# Single-residue changes in an antibody Fv against an NAD(P)-binding domain-containing protein

The target is an NAD(P)-binding domain-containing protein from the Terrabacteria group.

Target sequence (residues cited without a prefix): MARLRVAVLGLGEAGSAIAQDLLLAGAEVVGFDPVPEKTVPGLLRAQSEAEAAEGASLVLSVNWARVAREVAEKVAPVLRPGQVYADLLSTRQNWGPPL

Starting Fv (heavy chain H:, light chain L:, each numbered sequentially): VH: DVQLQESGPSLVKPSQTLSLTCSVTGDSVTNSRWSWIRKFPGNRLEYMGYVFLKDSKGYNPSLKSRISITRDTSKNQYYLDLNSVTTEDTATYYCANGLLDYWGQGTLVTVSA VL: DIVLTQSPATLSVTPGNSVSLSCRASQSIEYLLHWYQQKSHESPRLLIKFTSQLVSGIPSRFSGSGSGTDFTLSINSVETEDFGMYFCQQSYTNLFTFGGGTKLEIK

Backbone model:
């Protein structure tokens, strides 16, 4: 079975903790946050939300509600059938539809 | 599973450019991190650098003016170019993927007049 | 640069005995320390990732422990196939570094 690849979009306190846990669980993790200084030791950052999401099996958006919509819009063009996109931090109203 | 294979010359003259190819099967070179590592005589390992995703890369500062790592997505290959080599660049060169869980077989490159 | 110092440089052991190999980092690298085995004329093989996580297919006699700056690879009941070089590697920074290695040899 191929390695699980996870994109973590948003590297605030919650996103960074999730990224660290995924790394320790053996997943391949790619992160992105528009604030360049936000990073996690051992995590490589993509240069955009879309780059991080491309090729990942699971895309986790860990952003506040206003930002979460913008992130979903940036990612939608690169999503393919079989990828899972989940919004973990915003309100339930911002749960994105399958793209 | 991912498989990697190095290819290129085994002998390079001083001042020339060392050029190596890593051929990849089982994954795309646009996914994850793709690295070059070398092992010197005496068993010292040195991480040389990487390409990551589409256009991110990082180089060991001791090599930064001499090293270039590039890729060709249509061939699913990535490359090492090391300029202005000296005999101190004699080593076994490896390509590797991810957190270095997959390695090529390695290729010995000797730099000699 | 994060310097990883491995000790001892050479460790002689009779098969069946247990050993511990040390890796010390010049600064905290949290849990981001990995162990490799390299036998002659082979590529390095990942044994343990993230300090203590045994890689699939690696015998359970290998284990890892530590955190921060001090890390240990333990081999319980060394077998003849275990002789070779052992390296630690940090992934705390994007440009990885390796320890100088420990040679495990038959006593």
């Amino acid at each position: 079975m191929a390695r699980l690849r996870v994109a973590v979009l948003g590297l605030g306190e919650a996103g960074s903790a999730i990224a660290q846990d995924l790394l320790l669980a053996g997943a391949e993790v790619v992160g992105f946050d528009p604030v360049p200084e936000k990073t996690v030791p051992g995590l490589l950052r993509a240069q955009s939300e879309a780059e991080a999401a491309e090729g990942a099996s699971l895309v986790l958006s860990v952003n506040w509600a206003r930002v979460a919509r913008e992130v979903a819009e940036k990612v939608a063009p690169v999503l393919r059938p079989g990828q899972v996109y989940a919004d973990l931090l915003s309100t339930r109203q911002n749960w994105g539809p399958p793209l | 599973d991912v498989q990697l294979q190095e290819s290129g010359p085994s002998l390079v003259k001083p001042s020339q450019t060392l050029s190596l190819t890593c051929s990849v099967t089982g994954d795309s070179v646009t996914n994850s991190r793709w690295s070059w590592i070398r092992k010197f005589p005496g068993n010292r390992l040195e991480y040389m650098g990487y390409v990551f995703l589409k256009d991110s890369k990082g180089y060991n500062p001791s090599l930064k003016s001499r090293i270039s790592i590039t890729r060709d997505t249509s061939k699913n290959q990535y490359y090492l170019d090391l300029n202005s080599v000296t005999t101190e660049d004699t080593a076994t060169y490896y390509c590797a993927n991810g957190l270095l869980d997959y390695w090529g077989q390695g290729t010995l490159v000797t730099v000699s007049a | 640069d994060i310097v990883l110092t491995q000790s001892p440089a050479t460790l002689s052991v009779t098969p069946g005995n247990s050993v511990s190999l040390s890796c010390r980092a010049s600064q905290s690298i949290e849990y981001l320390l990995h162990w490799y085995q390299q036998k002659s004329h082979e590529s390095p093989r990942l044994l343990i990732k993230f300090t203590s996580q045994l890689v699939s297919g690696i015998p359970s006699r290998f284990s890892g422990s530590g955190s921060g700056t001090d890390f240990t690879l333990s081999i319980n009941s060394v077998e003849t196939e275990d002789f070779g070089m052992y390296f630690c590697q940090q992934s705390y920074t994007n440009l990885f570094t390796f320890g100088g290695g420990t040679k495990l040899e038959i006593k």

All structures and binding changes described here are predictions from a computational model, and none is a measurement.

(1) L:F50L alters CDR-L2 of the starting design, the initial reference, where the phenylalanine rests on target helix residues L23 and L24. The variant scores above the reference and replaces it. Leucine keeps only the L24 contact, while H:L99 gains contacts with R3 and E28, H:D101 packs against R3, and H:L53 leaves V30. The smaller hydrophobic side chain may let CDR-H3 settle closer to the target.

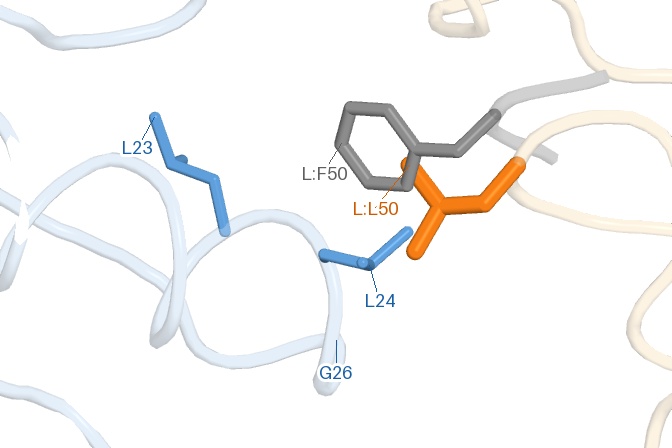
L:F50L beside target L23, L24 and G26, with the old side chain gray, the new one orange and target residues blue. Each close-up shows one of several predicted models, with close polar atoms joined by dashes; the description keeps to bonds found in a majority of the models.

(2) H:Y102V replaces a CDR-H3 tyrosine that hydrogen-bonds to the backbone of target M1 and A2. The predicted effect is strongly negative, and no reliable binding pose emerges. Valine is short and has no hydroxyl, so it probably cannot hold the target's N-terminus.

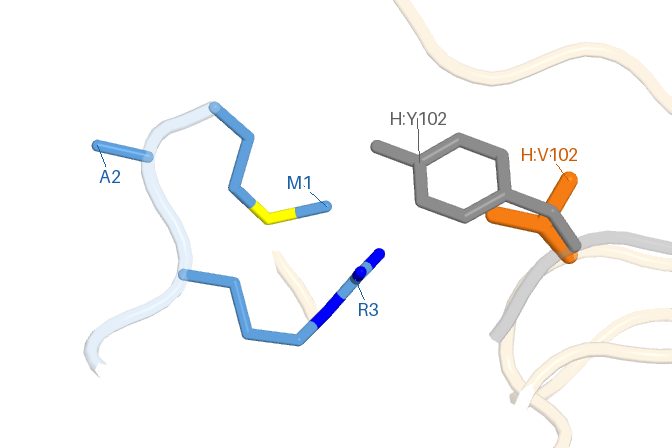
H:Y102V with target M1, A2 and R3.

(3) L:L32V shortens a CDR-L1 leucine lying against target loop residue P41. This variant scores far below the reference, and the model cannot place it with confidence. Valine is also hydrophobic but may lack the reach to cover the proline.

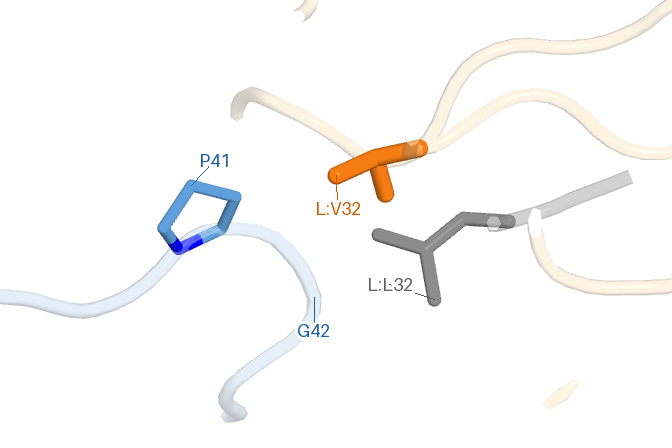
L:L32V near target P41 and G42.

(4) H:R33Y exchanges the CDR-H1 arginine that packs against target L44. The change is predicted to diminish binding sharply, leaving the complex poorly defined. A rigid ring may not fit where the flexible arginine chain lies, and losing a positive charge near target E28 could add to the cost.

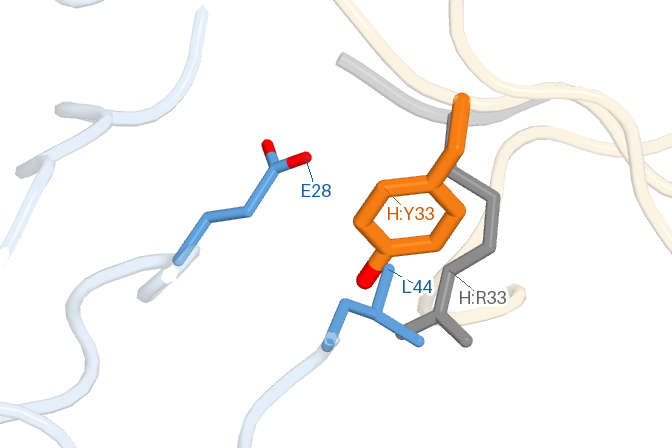
H:R33Y with target E28 and L44.

(5) L:Y92N affects CDR-L3, where the tyrosine covers target P41 and forms a main-chain hydrogen bond with the G42 backbone. The variant falls far below the reference, with no dependable pose. Asparagine could in principle keep the main-chain bond, so the likelier loss is the aromatic surface, a common partner for proline.

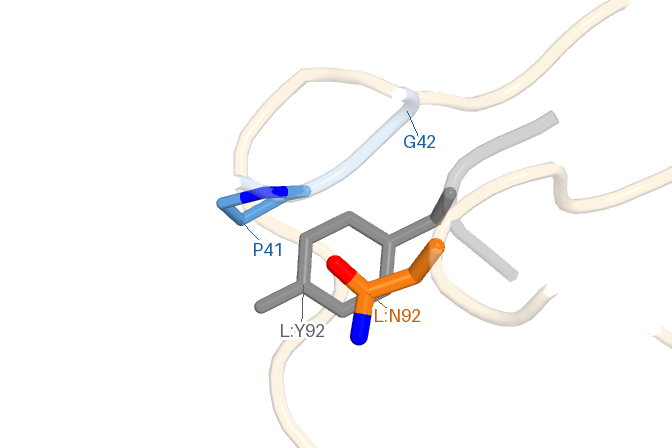
L:Y92N at target P41 and G42.

(6) H:N31R puts a positive charge in place of a CDR-H1 asparagine that touches target R5. The predicted effect is neutral, and the change is not kept. The arginine contacts G55 but also sits near the like charge of R5, and the two effects may cancel.

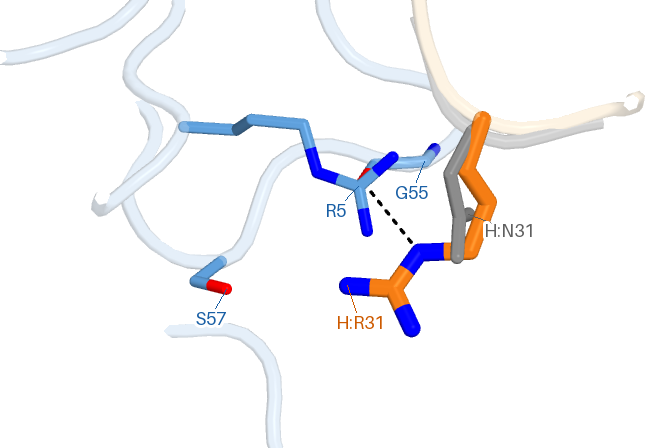
H:N31R with target R5, G55 and S57.

(7) H:S32W enlarges a CDR-H1 serine that hydrogen-bonds to target E28. The variant scores about level with the reference, which stands. Tryptophan spreads over R5, V6, E28, V29, V30, G55 and A56 and hydrogen-bonds to the G55 backbone. The added surface may only compensate for the lost bond to E28.

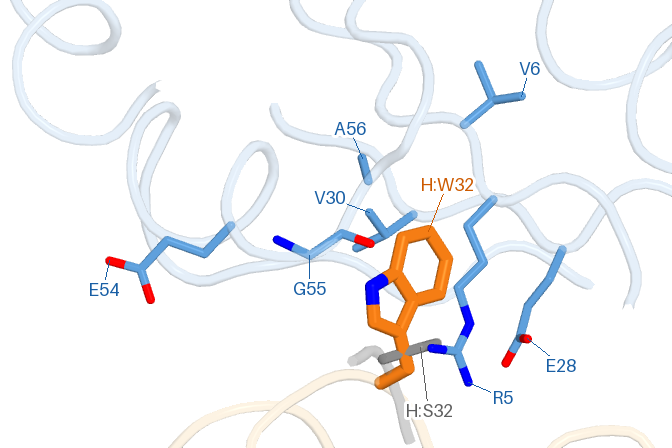
H:S32W among target R5, V6, E28, V30, E54, G55 and A56.

(8) H:L99I swaps in an isomer of the CDR-H3 leucine that packs against target R3 and E28. Its predicted effect is strongly negative, and no trustworthy pose is found. Size and hydrophobicity are unchanged, which suggests that branching next to the backbone disturbs the packing or the loop's shape.

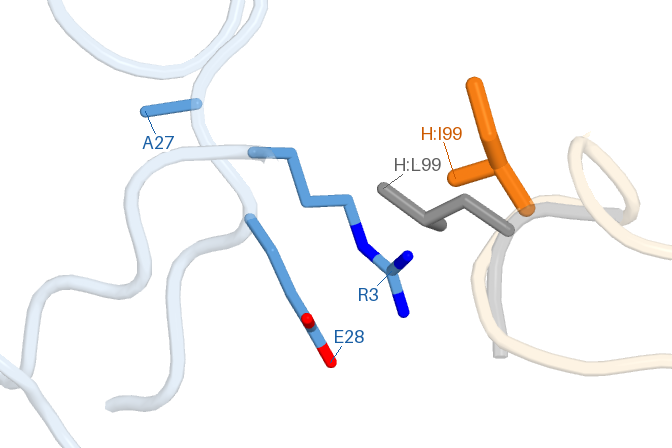
H:L99I with target R3, A27 and E28.

(9) H:S56H replaces a CDR-H2 serine hydrogen-bonded to target helix residue E51. Predicted binding is essentially unchanged, so serine stays. Histidine packs against E51 instead, apparently an even trade for the hydrogen bond.

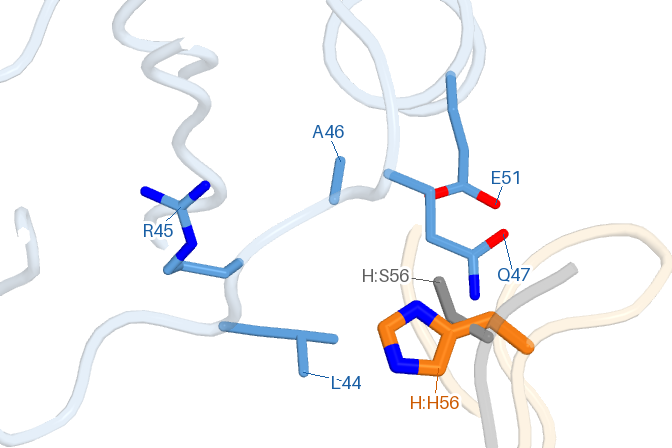
H:S56H near target L44, R45, A46, Q47 and E51.

(10) L:Q53G removes a CDR-L2 side chain that hydrogen-bonds to the backbone of target L24. The variant scores far below the reference and has no well-determined pose. The glutamine probably anchors the loop to the target helix, and glycine may also make the loop more flexible.

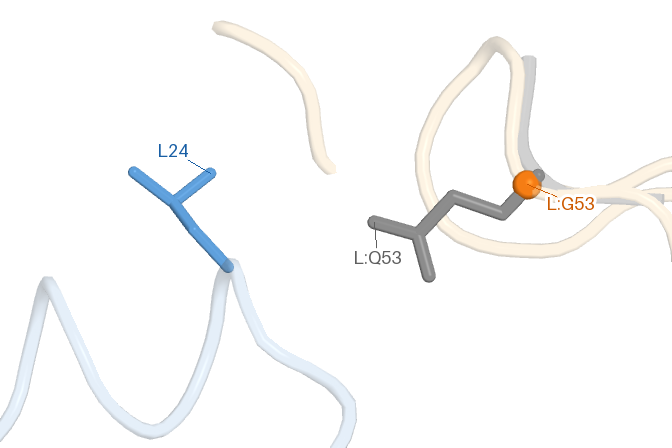
L:Q53G beside target L24.

(11) L:L32F places an aromatic ring at the CDR-L1 position where leucine contacts target P41. The change is predicted to boost binding and joins L:F50L in the new reference. Phenylalanine retains P41 and also reaches L23 and G42. It appears to bridge the target's helix and loop, consistent with the need for reach suggested by variant 3.

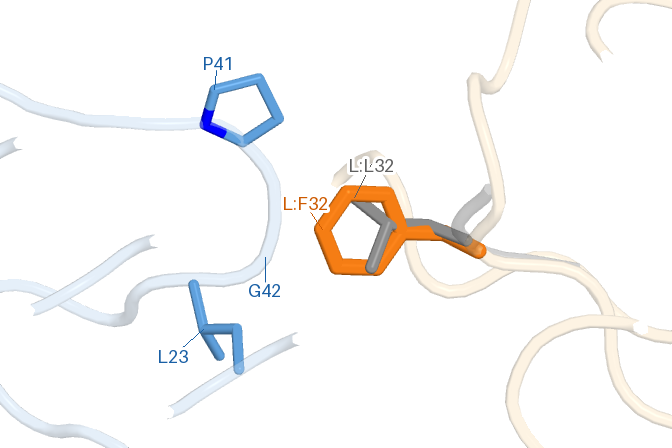
L:L32F with target L23, P41 and G42.

(12) H:Y102V is now tested in the updated reference, where the tyrosine hydrogen-bonds to the backbone of target A2. The predicted effect is negative, though milder than in variant 2. Valine makes no lasting contact with the target, again pointing to a role for the long polar side chain.

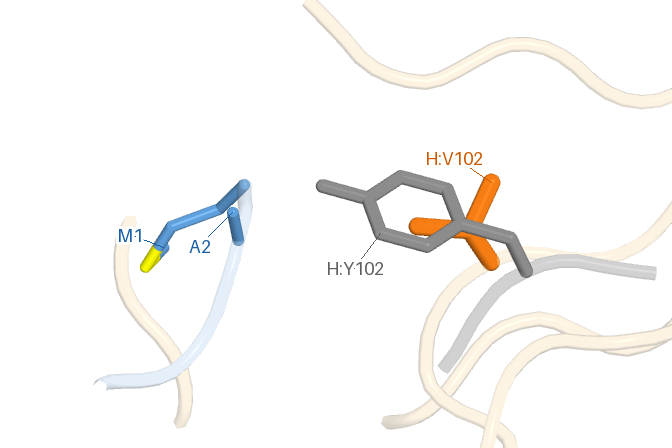
H:Y102V near target M1 and A2.

(13) H:N31D introduces a negative charge where the asparagine touches target R5. The variant scores on a par with the reference and is not adopted. Aspartate lies against G55 and forms no salt bridge with R5. With neither charge helping, electrostatics seems to matter little at this position.

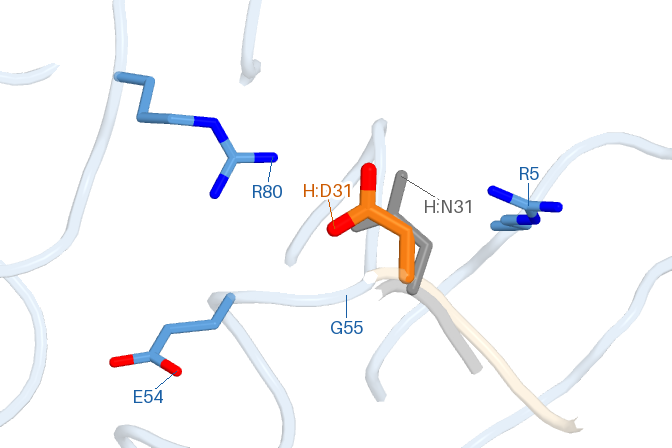
H:N31D with target R5, E54, G55 and R80.

(14) L:F32A cuts the ring that contacts target L23, P41 and G42 back to a methyl group. The change is predicted to diminish binding greatly, and the pose becomes uncertain. Alanine presumably leaves a gap. The series is consistent with a size requirement: phenylalanine scores above leucine, while valine and alanine fare much worse.

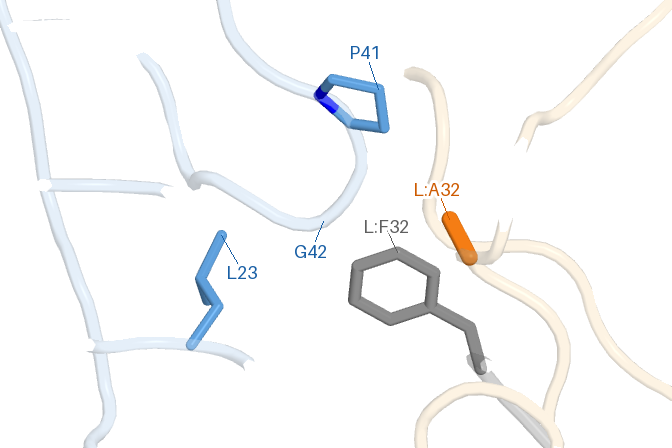
L:F32A at target L23, P41 and G42.

(15) L:Y31F removes the hydroxyl from a CDR-L1 tyrosine that hydrogen-bonds to the backbone of target Q20 and packs against L24. The predicted effect is negligible, and tyrosine is retained. The new ring only grazes L24, L:F32 gains L24 while losing G42, and H:F52 leaves A46. The Q20 bond seems dispensable, perhaps because the neighboring ring takes over the L24 contact.

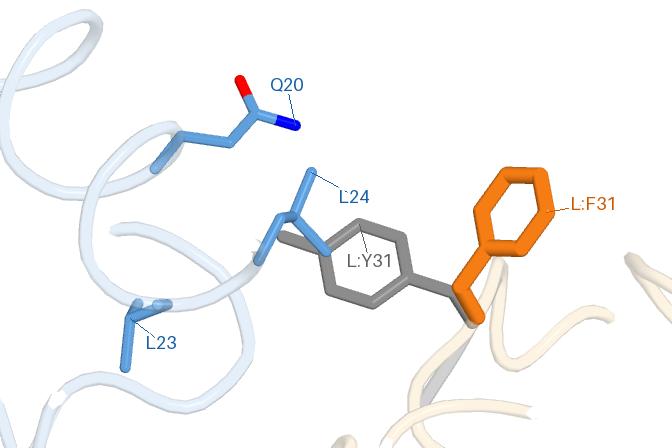
L:Y31F with target Q20, L23 and L24.

(16) H:L99D puts a carboxylate where the leucine packs against target R3 and E28. This variant scores below the reference. Aspartate finds no stable partner, H:D101 loses its salt bridge and packing with R3, and H:F52 leaves A46, although L:E30 gains a hydrogen bond to Q20. Repulsion from E28 may contribute, but together with variant 8 the result suggests that leucine's shape matters, despite its charged surroundings.

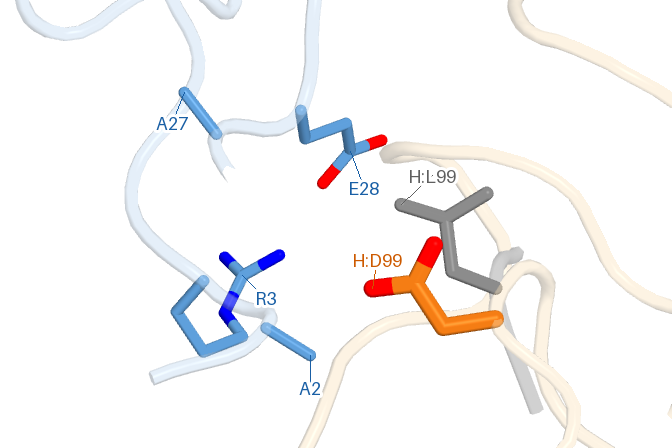
H:L99D among target A2, R3, A27 and E28.

(17) H:L53G deletes a CDR-H2 side chain that rests on target E51. The predicted effect is positive, and the variant becomes the reference. Glycine has little contact with E51, but the backbones of H:N31 and H:R33 gain hydrogen bonds to R5 and E28, respectively. H:F52 loses A46, and H:Y102 loses its bond to A2. Removing a bulky hydrophobe beside the glutamate may let CDR-H1 approach the target's strands.

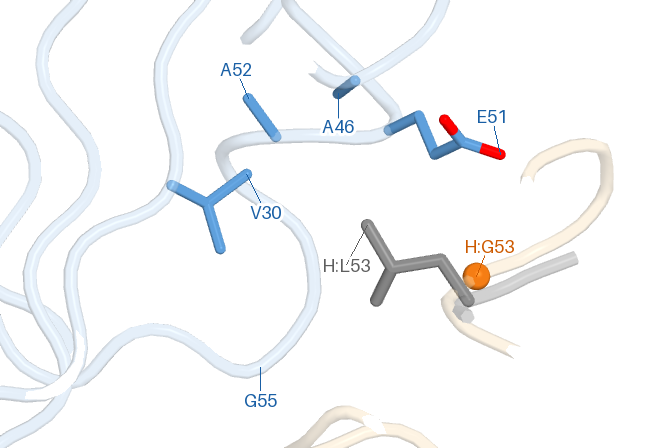
H:L53G with target V30, A46, E51, A52 and G55.

(18) H:N31F replaces the asparagine, which now touches target G55 and bonds to R5 through its backbone. The variant scores much like the reference and is not carried forward. Phenylalanine packs against R5, G55 and R80, H:S32 gains a main-chain bond with G55, and H:F52 also reaches G55. The backbone bond to R5 and the contact between L:L50 and L24 are lost. As with arginine and aspartate, contacts shift without net benefit, suggesting a permissive position.

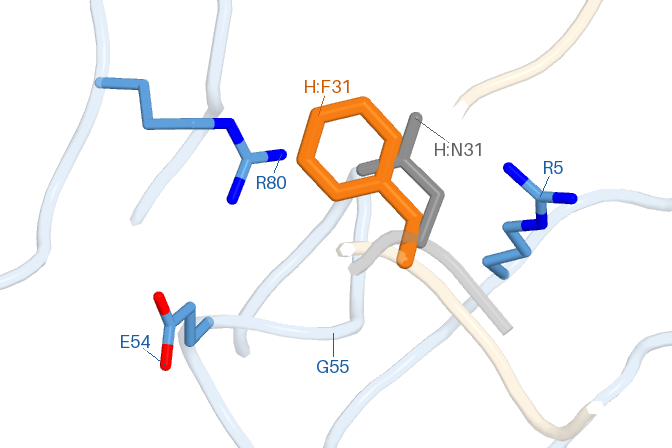
H:N31F near target R5, E54, G55 and R80.

The best design is variant 17, carrying L:F50L + L:L32F + H:L53G. It scores far above the starting design, and its interface is predicted with confidence.

Final sequence: VH: DVQLQESGPSLVKPSQTLSLTCSVTGDSVTNSRWSWIRKFPGNRLEYMGYVFGKDSKGYNPSLKSRISITRDTSKNQYYLDLNSVTTEDTATYYCANGLLDYWGQGTLVTVSA VL: DIVLTQSPATLSVTPGNSVSLSCRASQSIEYFLHWYQQKSHESPRLLIKLTSQLVSGIPSRFSGSGSGTDFTLSINSVETEDFGMYFCQQSYTNLFTFGGGTKLEIK

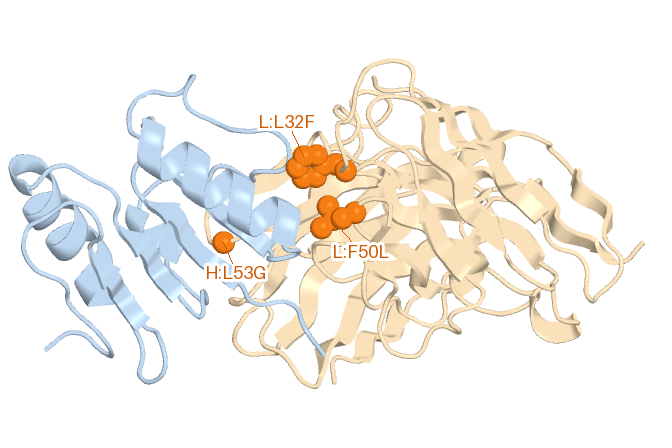
The final complex, with the target pale blue, the binder pale orange and side chains that differ from the start as orange spheres.

Against the target's L23/L24 helix and P41/G42 loop, the predictions favor aromatic rings at L:32 and L:92, leucine over phenylalanine at L:50, and glutamine at L:53 to bond with the L24 backbone. Near the N-terminus and E28, they favor leucine at H:99 and tyrosine at H:102, alongside the salt bridge from H:D101 to R3. Around L44 and E51, they favor arginine over tyrosine at H:33 and glycine over leucine at H:53. H:Y50, H:F52 and L:N94 also cover L44 but, like H:D101, were not varied.

The substitutions tried at H:31, H:32, H:56 and L:31 make little predicted difference, even when they add contacts. The changes to avoid, by these predictions, are smaller side chains at L:32, L:53, L:92 and H:102, tyrosine at H:33, and isoleucine or aspartate at H:99.